# Side-chain variants of a minibinder against a DUF2188 domain-containing protein

The starting design was a 78-residue minibinder that set a strand, a loop and a helix against a DUF2188 domain-containing protein from Xanthomonadaceae. Every structure and binding outcome described here was computed rather than measured.

Target sequence: MQQRLMFTIVSARSGWQLYEGDQGRLWFASRNDAMETADLMAMSLHENHGIPTAVVMDMAGRESVMLICHG

Starting design: MKRKLLKKVTMKFKMKNGIPMAADFDLKQDENGNPVLYQIANYAIDVPGAELDINNKEDIKAFVKASNEAWEILLELQ

Folding the sequences together gives this model.
């Protein structure tokens, strides 16, 4: 069973850190920029390689909200 | 070791202003055989001090395309 690859945006350093799985990628001052980039990466992986992906927002470690799912 | 290194790759891309960039990735596999892409570094080629412009959406798209190319290589190693 193929595991879903999570692209998570997390509030950090007065902005938003993007993670692919547990690997840090880019940091953004804007939540919308982090979210758009996370979705671009998640969507592109699914469209190009068939990997099931999702975009998740981490609410200060208390709760995660799945925003978008591909596949 | 929890993760096994399969290959190290450098993917090249160009920013909108024409500056050539490189992104270094380690292509790894976890304990369960799942592919893992590690981003090691992004840097300008022969332009000291130049950095990826995270405020430029076209430059971000170029980086994402490079990341997808690294993913393609990683998936071929499976």
């Amino acid at each position: 069973m193929q595991q879903r690859l999570m692209f998570t945006i997390v509030s950090a350093r007065s902005g938003w850190q993007l993670y692919e799985g547990d690997q840090g990628r880019l940091w953004f001052a804007s939540r919308n920029d982090a979210m758009e980039t996370a979705d671009l990466m998640a969507m592109s992986l699914h469209e190009n390689h068939g990997i099931p992906t999702a975009v998740v927002m981490d609410m200060a470690g208390r709760e995660s909200v799945m925003l978008i799912c591909h596949g | 070791m929890k993760r096994k290194l399969l290959k190290k790759v450098t993917m090249k891309f160009k920013m909108k202003n024409g500056i050539p960039m490189a992104a270094d990735f380690d292509l790894k596999q976890d304990e369960n055989g799942n592919p893992v892409l590690y981003q090691i570094a992004n840097y300008a080629i022969d332009v000291p001090g130049a950095e990826l412009d995270i405020n430029n959406k076209e430059d971000i798209k170029a980086f994402v395309k490079a990341s997808n190319e690294a993913w393609e290589i990683l998936l071929e190693l499976q």

The binder's third strand ran beside target Q23 and R25, with a backbone hydrogen bond from binder L37 to R25. Binder loop residues L52 and I54 covered target L26 and F28. The binder helix laid I60 and V64 against helical target residues T37, L40 and M41, while its W71 reached target L5, E20, L45 and I51. Salt bridges joined binder R3 to target D22 and binder K57 to target E36. Each mutant was made from, and compared with, the best design at that point, called the current lead.

## The strand, helix and intervening loop

The first edit, V36N, replaced a strand valine that only grazed target Q23. With it introduced, the predicted verdict for binding was impairment, and the starting design remained the current lead. The mutant could not be placed reliably on the target. Asparagine favors strands less than valine does, which may have unsettled this segment.

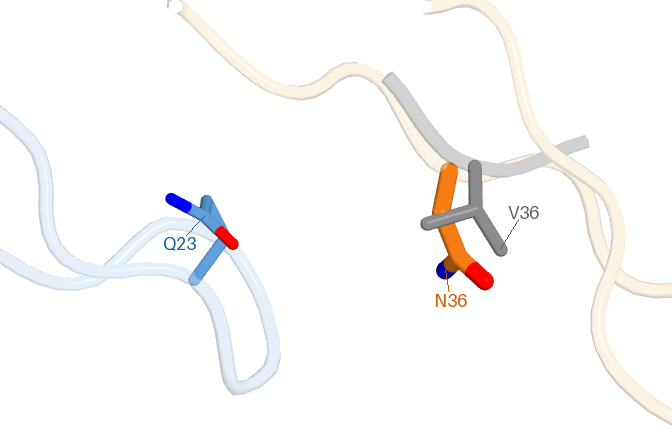
The V36N edit beside target Q23, with the old side chain in gray, the new one in orange and the target in blue. Only one of the repeated predictions is pictured each time, with dashes for its possible hydrogen bonds; a bond that most other predictions lack is treated as absent in the text.

N68H changed a helix asparagine that made a backbone hydrogen bond with target H49. This mutant was predicted to bind far less tightly than the current lead. No dependable pose emerged, so the cause was uncertain, although the rigid imidazole ring may have been hard to accommodate beside the target helix.

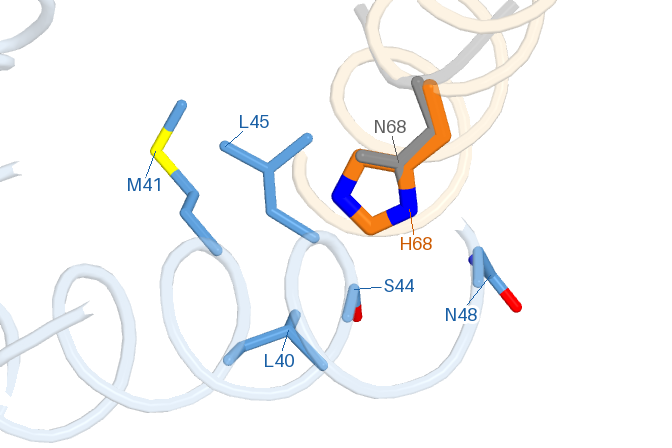
N68H laid onto the earlier design's pose, with target L40, M41, S44, L45 and N48.

I54T exchanged a loop isoleucine that rested on target F28 for threonine. Once the edit was made, the modelled interaction was greatly strengthened, and the mutant became the current lead. T54 contacted target L26 and F28 and hydrogen-bonded to the backbone of W27. Binder Q39 gained a hydrogen bond to the target R25 backbone and binder I60 reached F28, while binder N68 lost its bond to target H49. The gain probably reflected better seating along the target strand, and could not be assigned to the threonine's hydrogen bond alone.

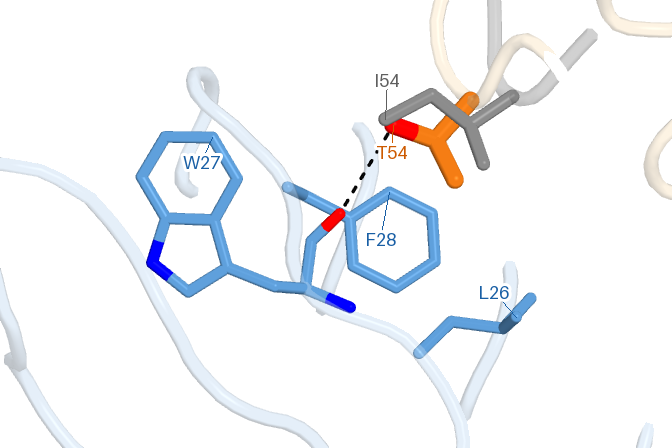
I54T with target L26, W27 and F28.

Y38A removed a tyrosine ring that lay against target Q23. In the predictions, this mutant performed better than the current lead, and the edit was carried forward with I54T. A38 made only faint contact with target Q23 and R25. Because less contact accompanied a better result, the ring had probably hindered the fit between the strands.

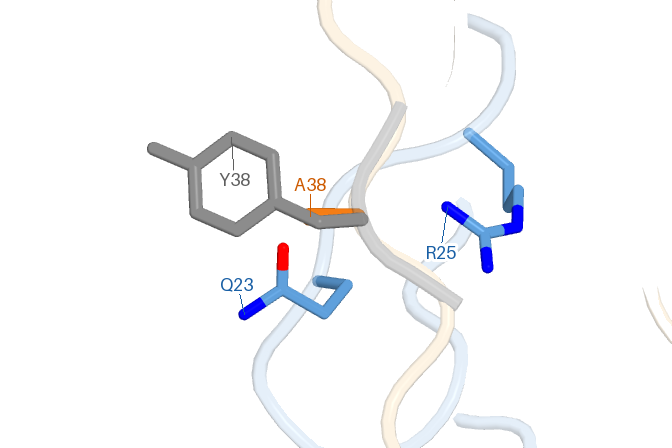
Y38A with target Q23 and R25.

## Contacts around target E20 and D22

W71I replaced the helix tryptophan that touched target L5, E20, L45 and I51 and hydrogen-bonded to E20. The computed change in binding was a large decrease, and no reliable placement was found. Isoleucine is hydrophobic but lacks both the broad ring and the NH donor of tryptophan, so it probably could not serve this partly polar site.

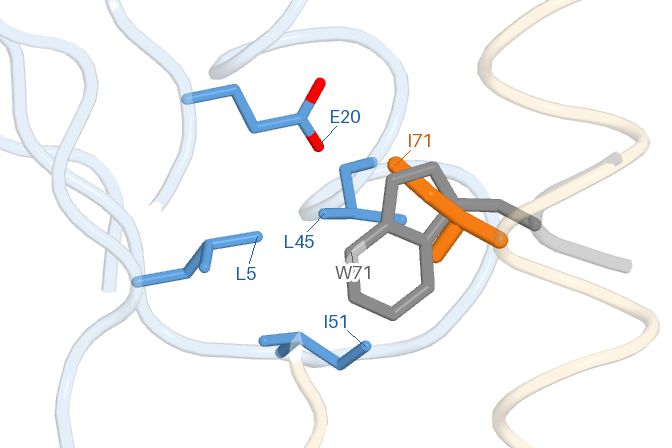
W71I with target L5, E20, L45 and I51.

R3N put a neutral residue in place of the loop arginine that formed a salt bridge with target D22. The predicted verdict was essentially no change, and the current lead was kept. N3 merely brushed target Q23. The lost salt bridge apparently contributed little, as is common for charge pairs that compete with water.

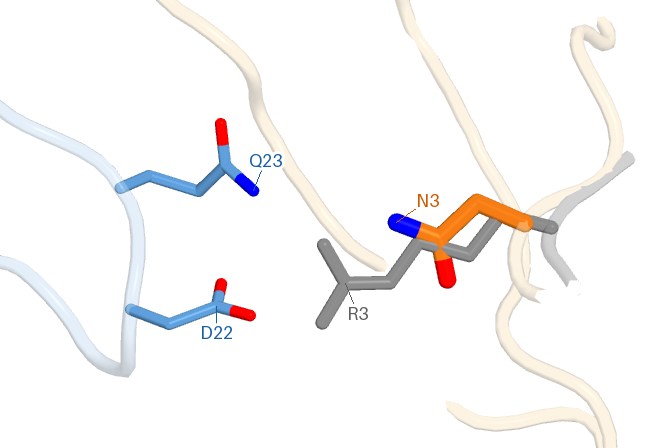
R3N with target D22 and Q23.

## The strand pairing and the helix face

L37F enlarged the strand leucine that both leaned on target R25 and made a backbone hydrogen bond to it. The mutant was expected to bind much less tightly than the current lead. The binder adopted a different pose, with F37 against target Q3 and L5. This suggested that an aromatic ring did not suit the original strand pairing.

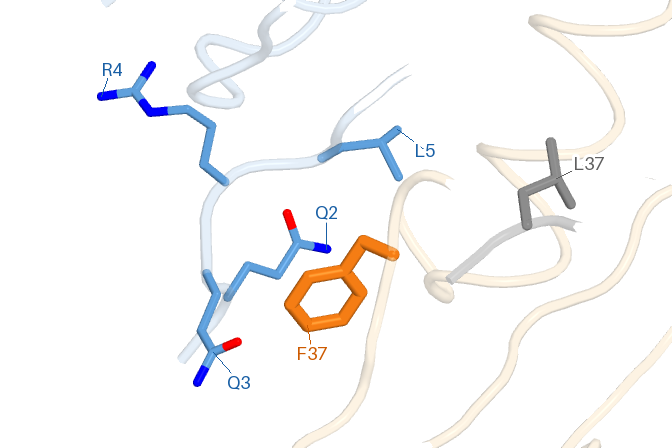
L37F with target Q2, Q3, R4 and L5, the old binder laid onto the new pose.

V64M lengthened a helix side chain seated against target L40 and M41. With this edit made, the modelled interaction was severely undermined. M64 kept both partners, but binder V36 lost contact with target Q23, and target R25 lost its packing with binder L37 and its hydrogen bond with binder Q39. The longer side chain may have propped the binder away from the target strand.

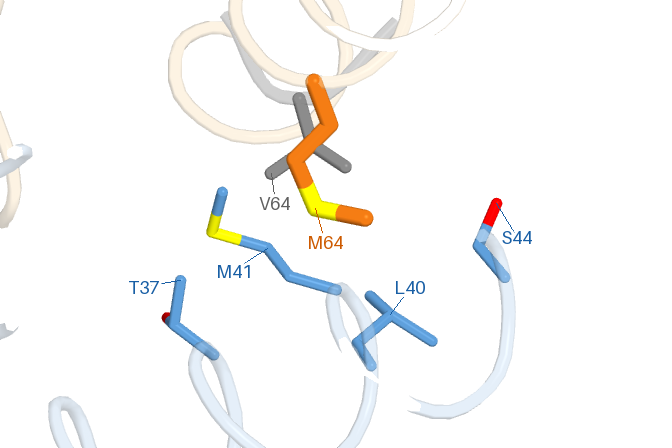
V64M with target T37, L40, M41 and S44.

L37A trimmed the leucine lying against target R25 to a methyl side chain. Against the target, this mutant was computed to perform far worse than the current lead. A37 scarcely reached target E20, and the backbone bond to R25 was gone. Binder Q39 moved its hydrogen bond from R25 to E20, binder K28 paired with target D22, and binder L52 left target L26. Alanine offers the same backbone groups as leucine, so the leucine side chain probably helped to hold the strands in alignment.

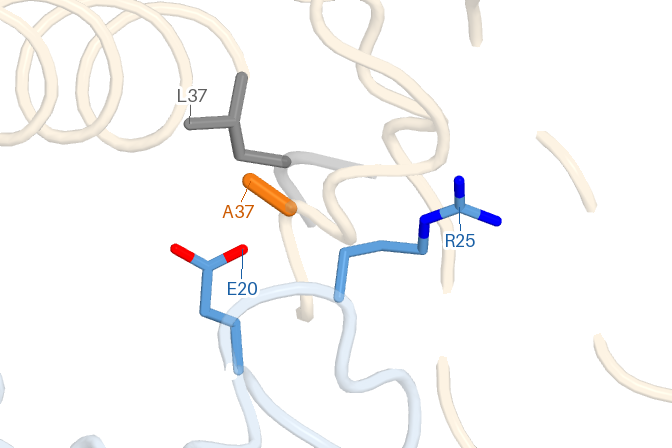
L37A with target E20 and R25.

W71K substituted lysine for the tryptophan spanning target L5, E20, L45 and I51. Predicted binding showed a large decrease. K71 formed a salt bridge with E20 and touched L45, but no longer met L5 or I51, and binder E72 lost contact with target H49. A complementary charge seemed a poor substitute for the broad surface of the indole.

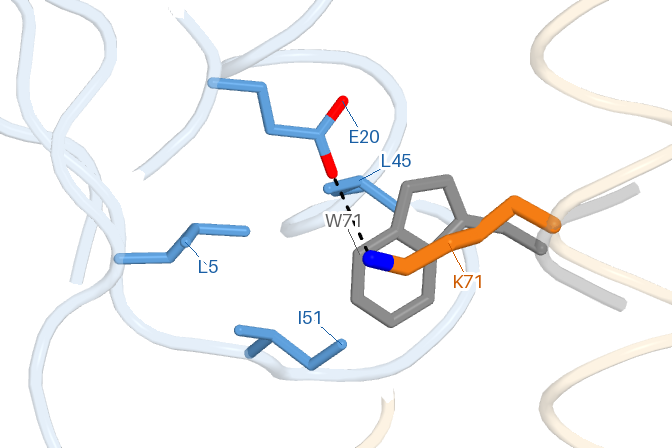
W71K with target L5, E20, L45 and I51.

## The surface at target D22 and Q23

A38R placed a long, charged side chain where alanine had lightly touched target Q23 and R25. On its introduction, the predicted verdict was severe impairment. R38 lay against Q23, as the original tyrosine had. Its bulk probably interfered with the approach of the strands, and a positive charge near target R25 may have added to the cost.

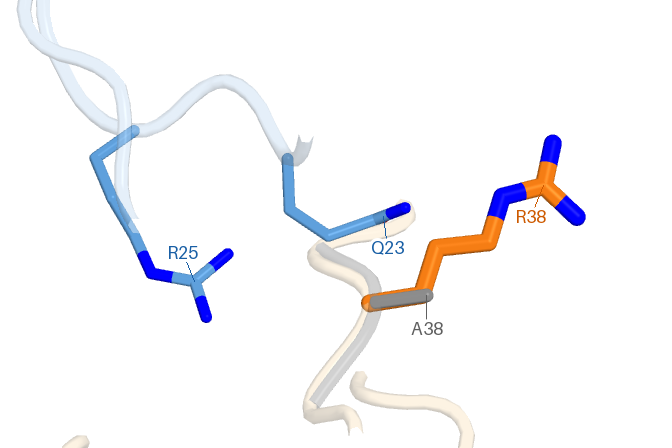
A38R with target Q23 and R25.

A38L replaced the same alanine, just within reach of target Q23 and R25, with a larger hydrophobic residue. This mutant was predicted to bind far less tightly than the current lead. L38 contacted Q23, while binder L37 lost its packing against R25. With tyrosine, arginine and leucine all ranked below alanine, size appeared to matter more here than charge or polarity.

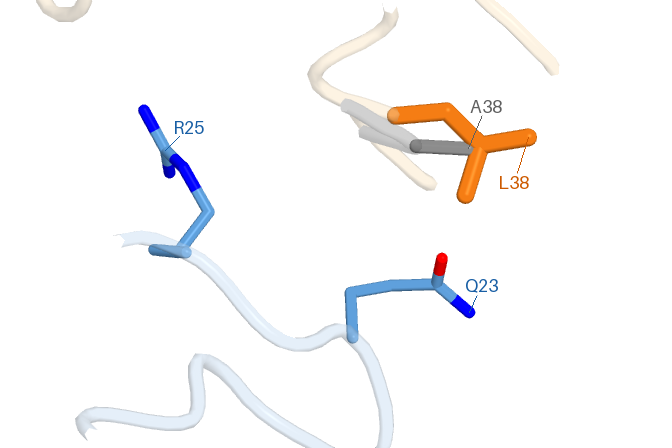
A38L with target Q23 and R25.

R3K exchanged the arginine paired with target D22 for another basic residue. After the edit, the modelled interaction was preserved at about the level of the current lead, which retained R3. K3 maintained the salt bridge. Since keeping the bridge and losing it with asparagine gave similar results, this position seemed to have little influence.

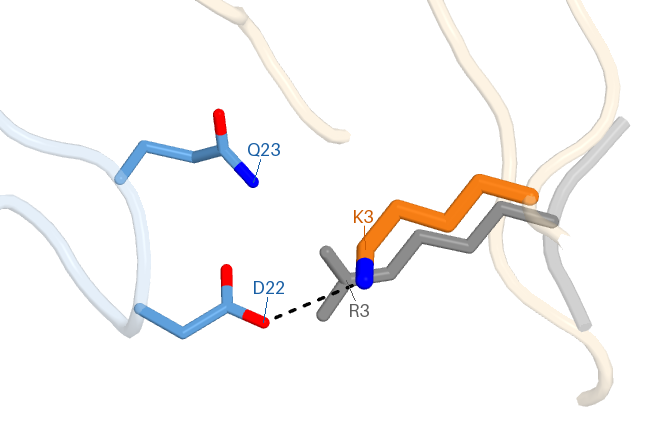
R3K with target D22 and Q23.

## The helix opposite target H49 and L26

E72Y introduced an aromatic ring at a helix glutamate that rested against target H49. The mutant performed much worse than the current lead in the predictions. Y72 still touched H49, and binder N68 regained its backbone hydrogen bond to that residue, but binder L37 lost its packing with target R25. These modest shifts did not clearly explain so large a decline.

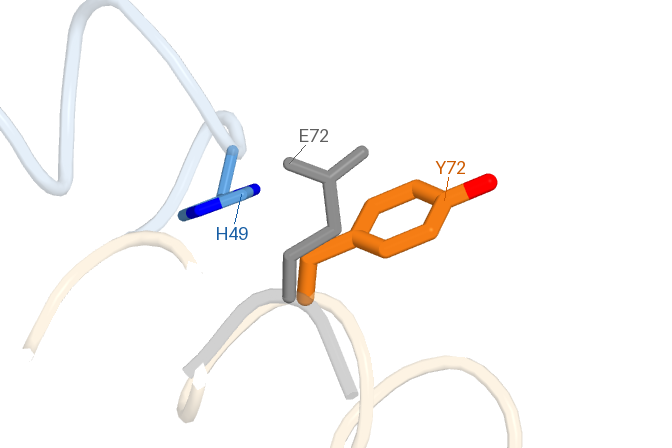
E72Y with target H49.

F63Y added a hydroxyl to the helix phenylalanine that contacted target L26. The computed change in binding was an increase, and the edit joined I54T and Y38A in the current lead. Y63 stayed on L26 without a new hydrogen bond, while packing was lost between binder L37 and target R25 and between binder E72 and target H49. The contacts did not account for the gain, although a more polar ring tip may have suited the surroundings.

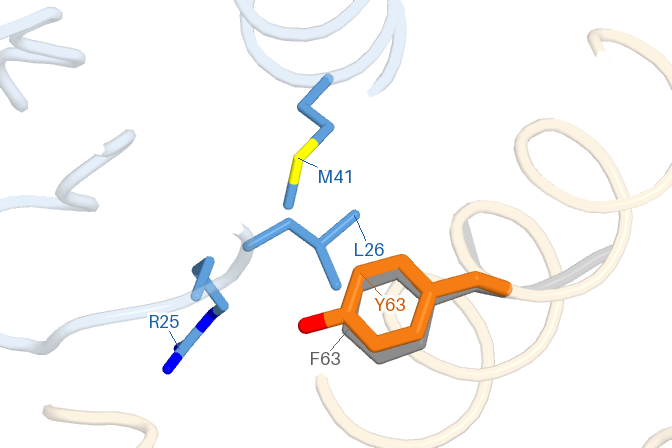
F63Y with target R25, L26 and M41.

## Along the target strand from R25 to F28

T54M replaced the threonine that touched target L26 and F28 and hydrogen-bonded to the W27 backbone. The predicted verdict was no appreciable change, and T54 was retained. M54 kept both packing partners without the hydrogen bond. Binder Y63 and S67 gained hydrogen bonds to target R25, whereas binder L37 lost its backbone bond there and binder I60 left F28. These changes may have offset one another, suggesting that a hydroxyl at position 54 was not essential.

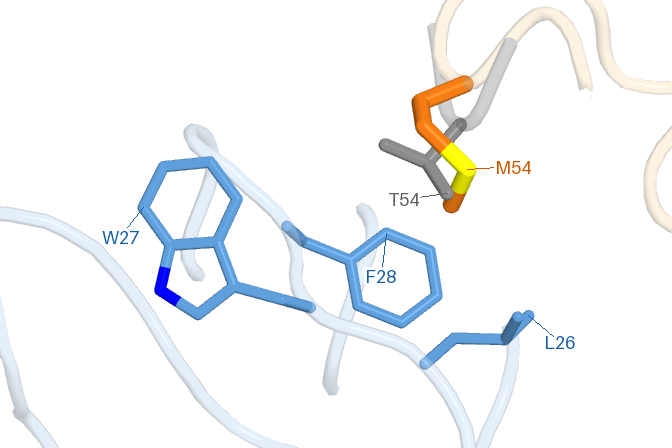
T54M with target L26, W27 and F28.

L37Q put a polar amide on the strand residue that made a backbone hydrogen bond to target R25. The mutant was expected to bind far less tightly than the current lead. The pose shifted, leaving Q37 in marginal contact with target Q3. Binder A41 now made a backbone bond to R25, and binder R3, V36 and Q39 lost their respective interactions with target D22, Q23 and R25. As with phenylalanine and alanine, the rearrangement implied that the size and nonpolar shape of leucine helped to position the strand.

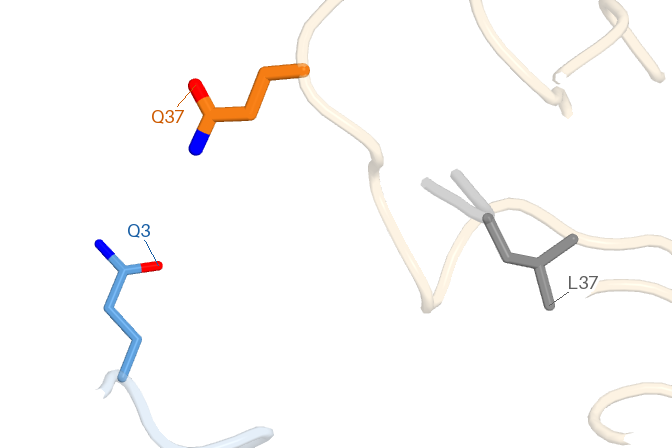
L37Q with target Q3, the old binder laid onto the new pose.

## The interface as a whole

The highest-ranked design carried Y38A, I54T and F63Y. It was predicted to bind far better than the starting design, and its interface was modelled with confidence.

Final design: MKRKLLKKVTMKFKMKNGIPMAADFDLKQDENGNPVLAQIANYAIDVPGAELDTNNKEDIKAYVKASNEAWEILLELQ

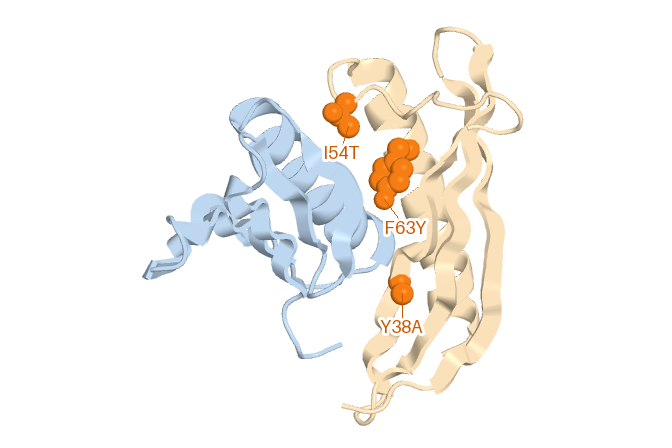
The final complex, with the target in pale blue, the binder in pale orange and the side chains that differ from the start as orange spheres.

The predictions favored a binder whose strand stayed aligned with target Q23 and R25. Leucine was preferred at binder position 37, where aromatic, small and polar replacements all rearranged the contacts. Position 38 did best with a small side chain, alanine, and position 36 did better with valine than with asparagine. In the binder loop, threonine or methionine at 54 suited target L26 and F28, each reaching both residues.

On the binder helix, the predictions favored tyrosine at 63 against target L26, a compact valine at 64 against target L40 and M41, and tryptophan at 71, which combined broad nonpolar contact with a hydrogen bond to target E20. Binder position 3 tolerated loss of its charge. The changes to avoid, by the same predictions, were added bulk at 38 or 64, histidine at 68, tyrosine at 72, and replacement of L37 or W71, even where the substitute offered a new contact or salt bridge.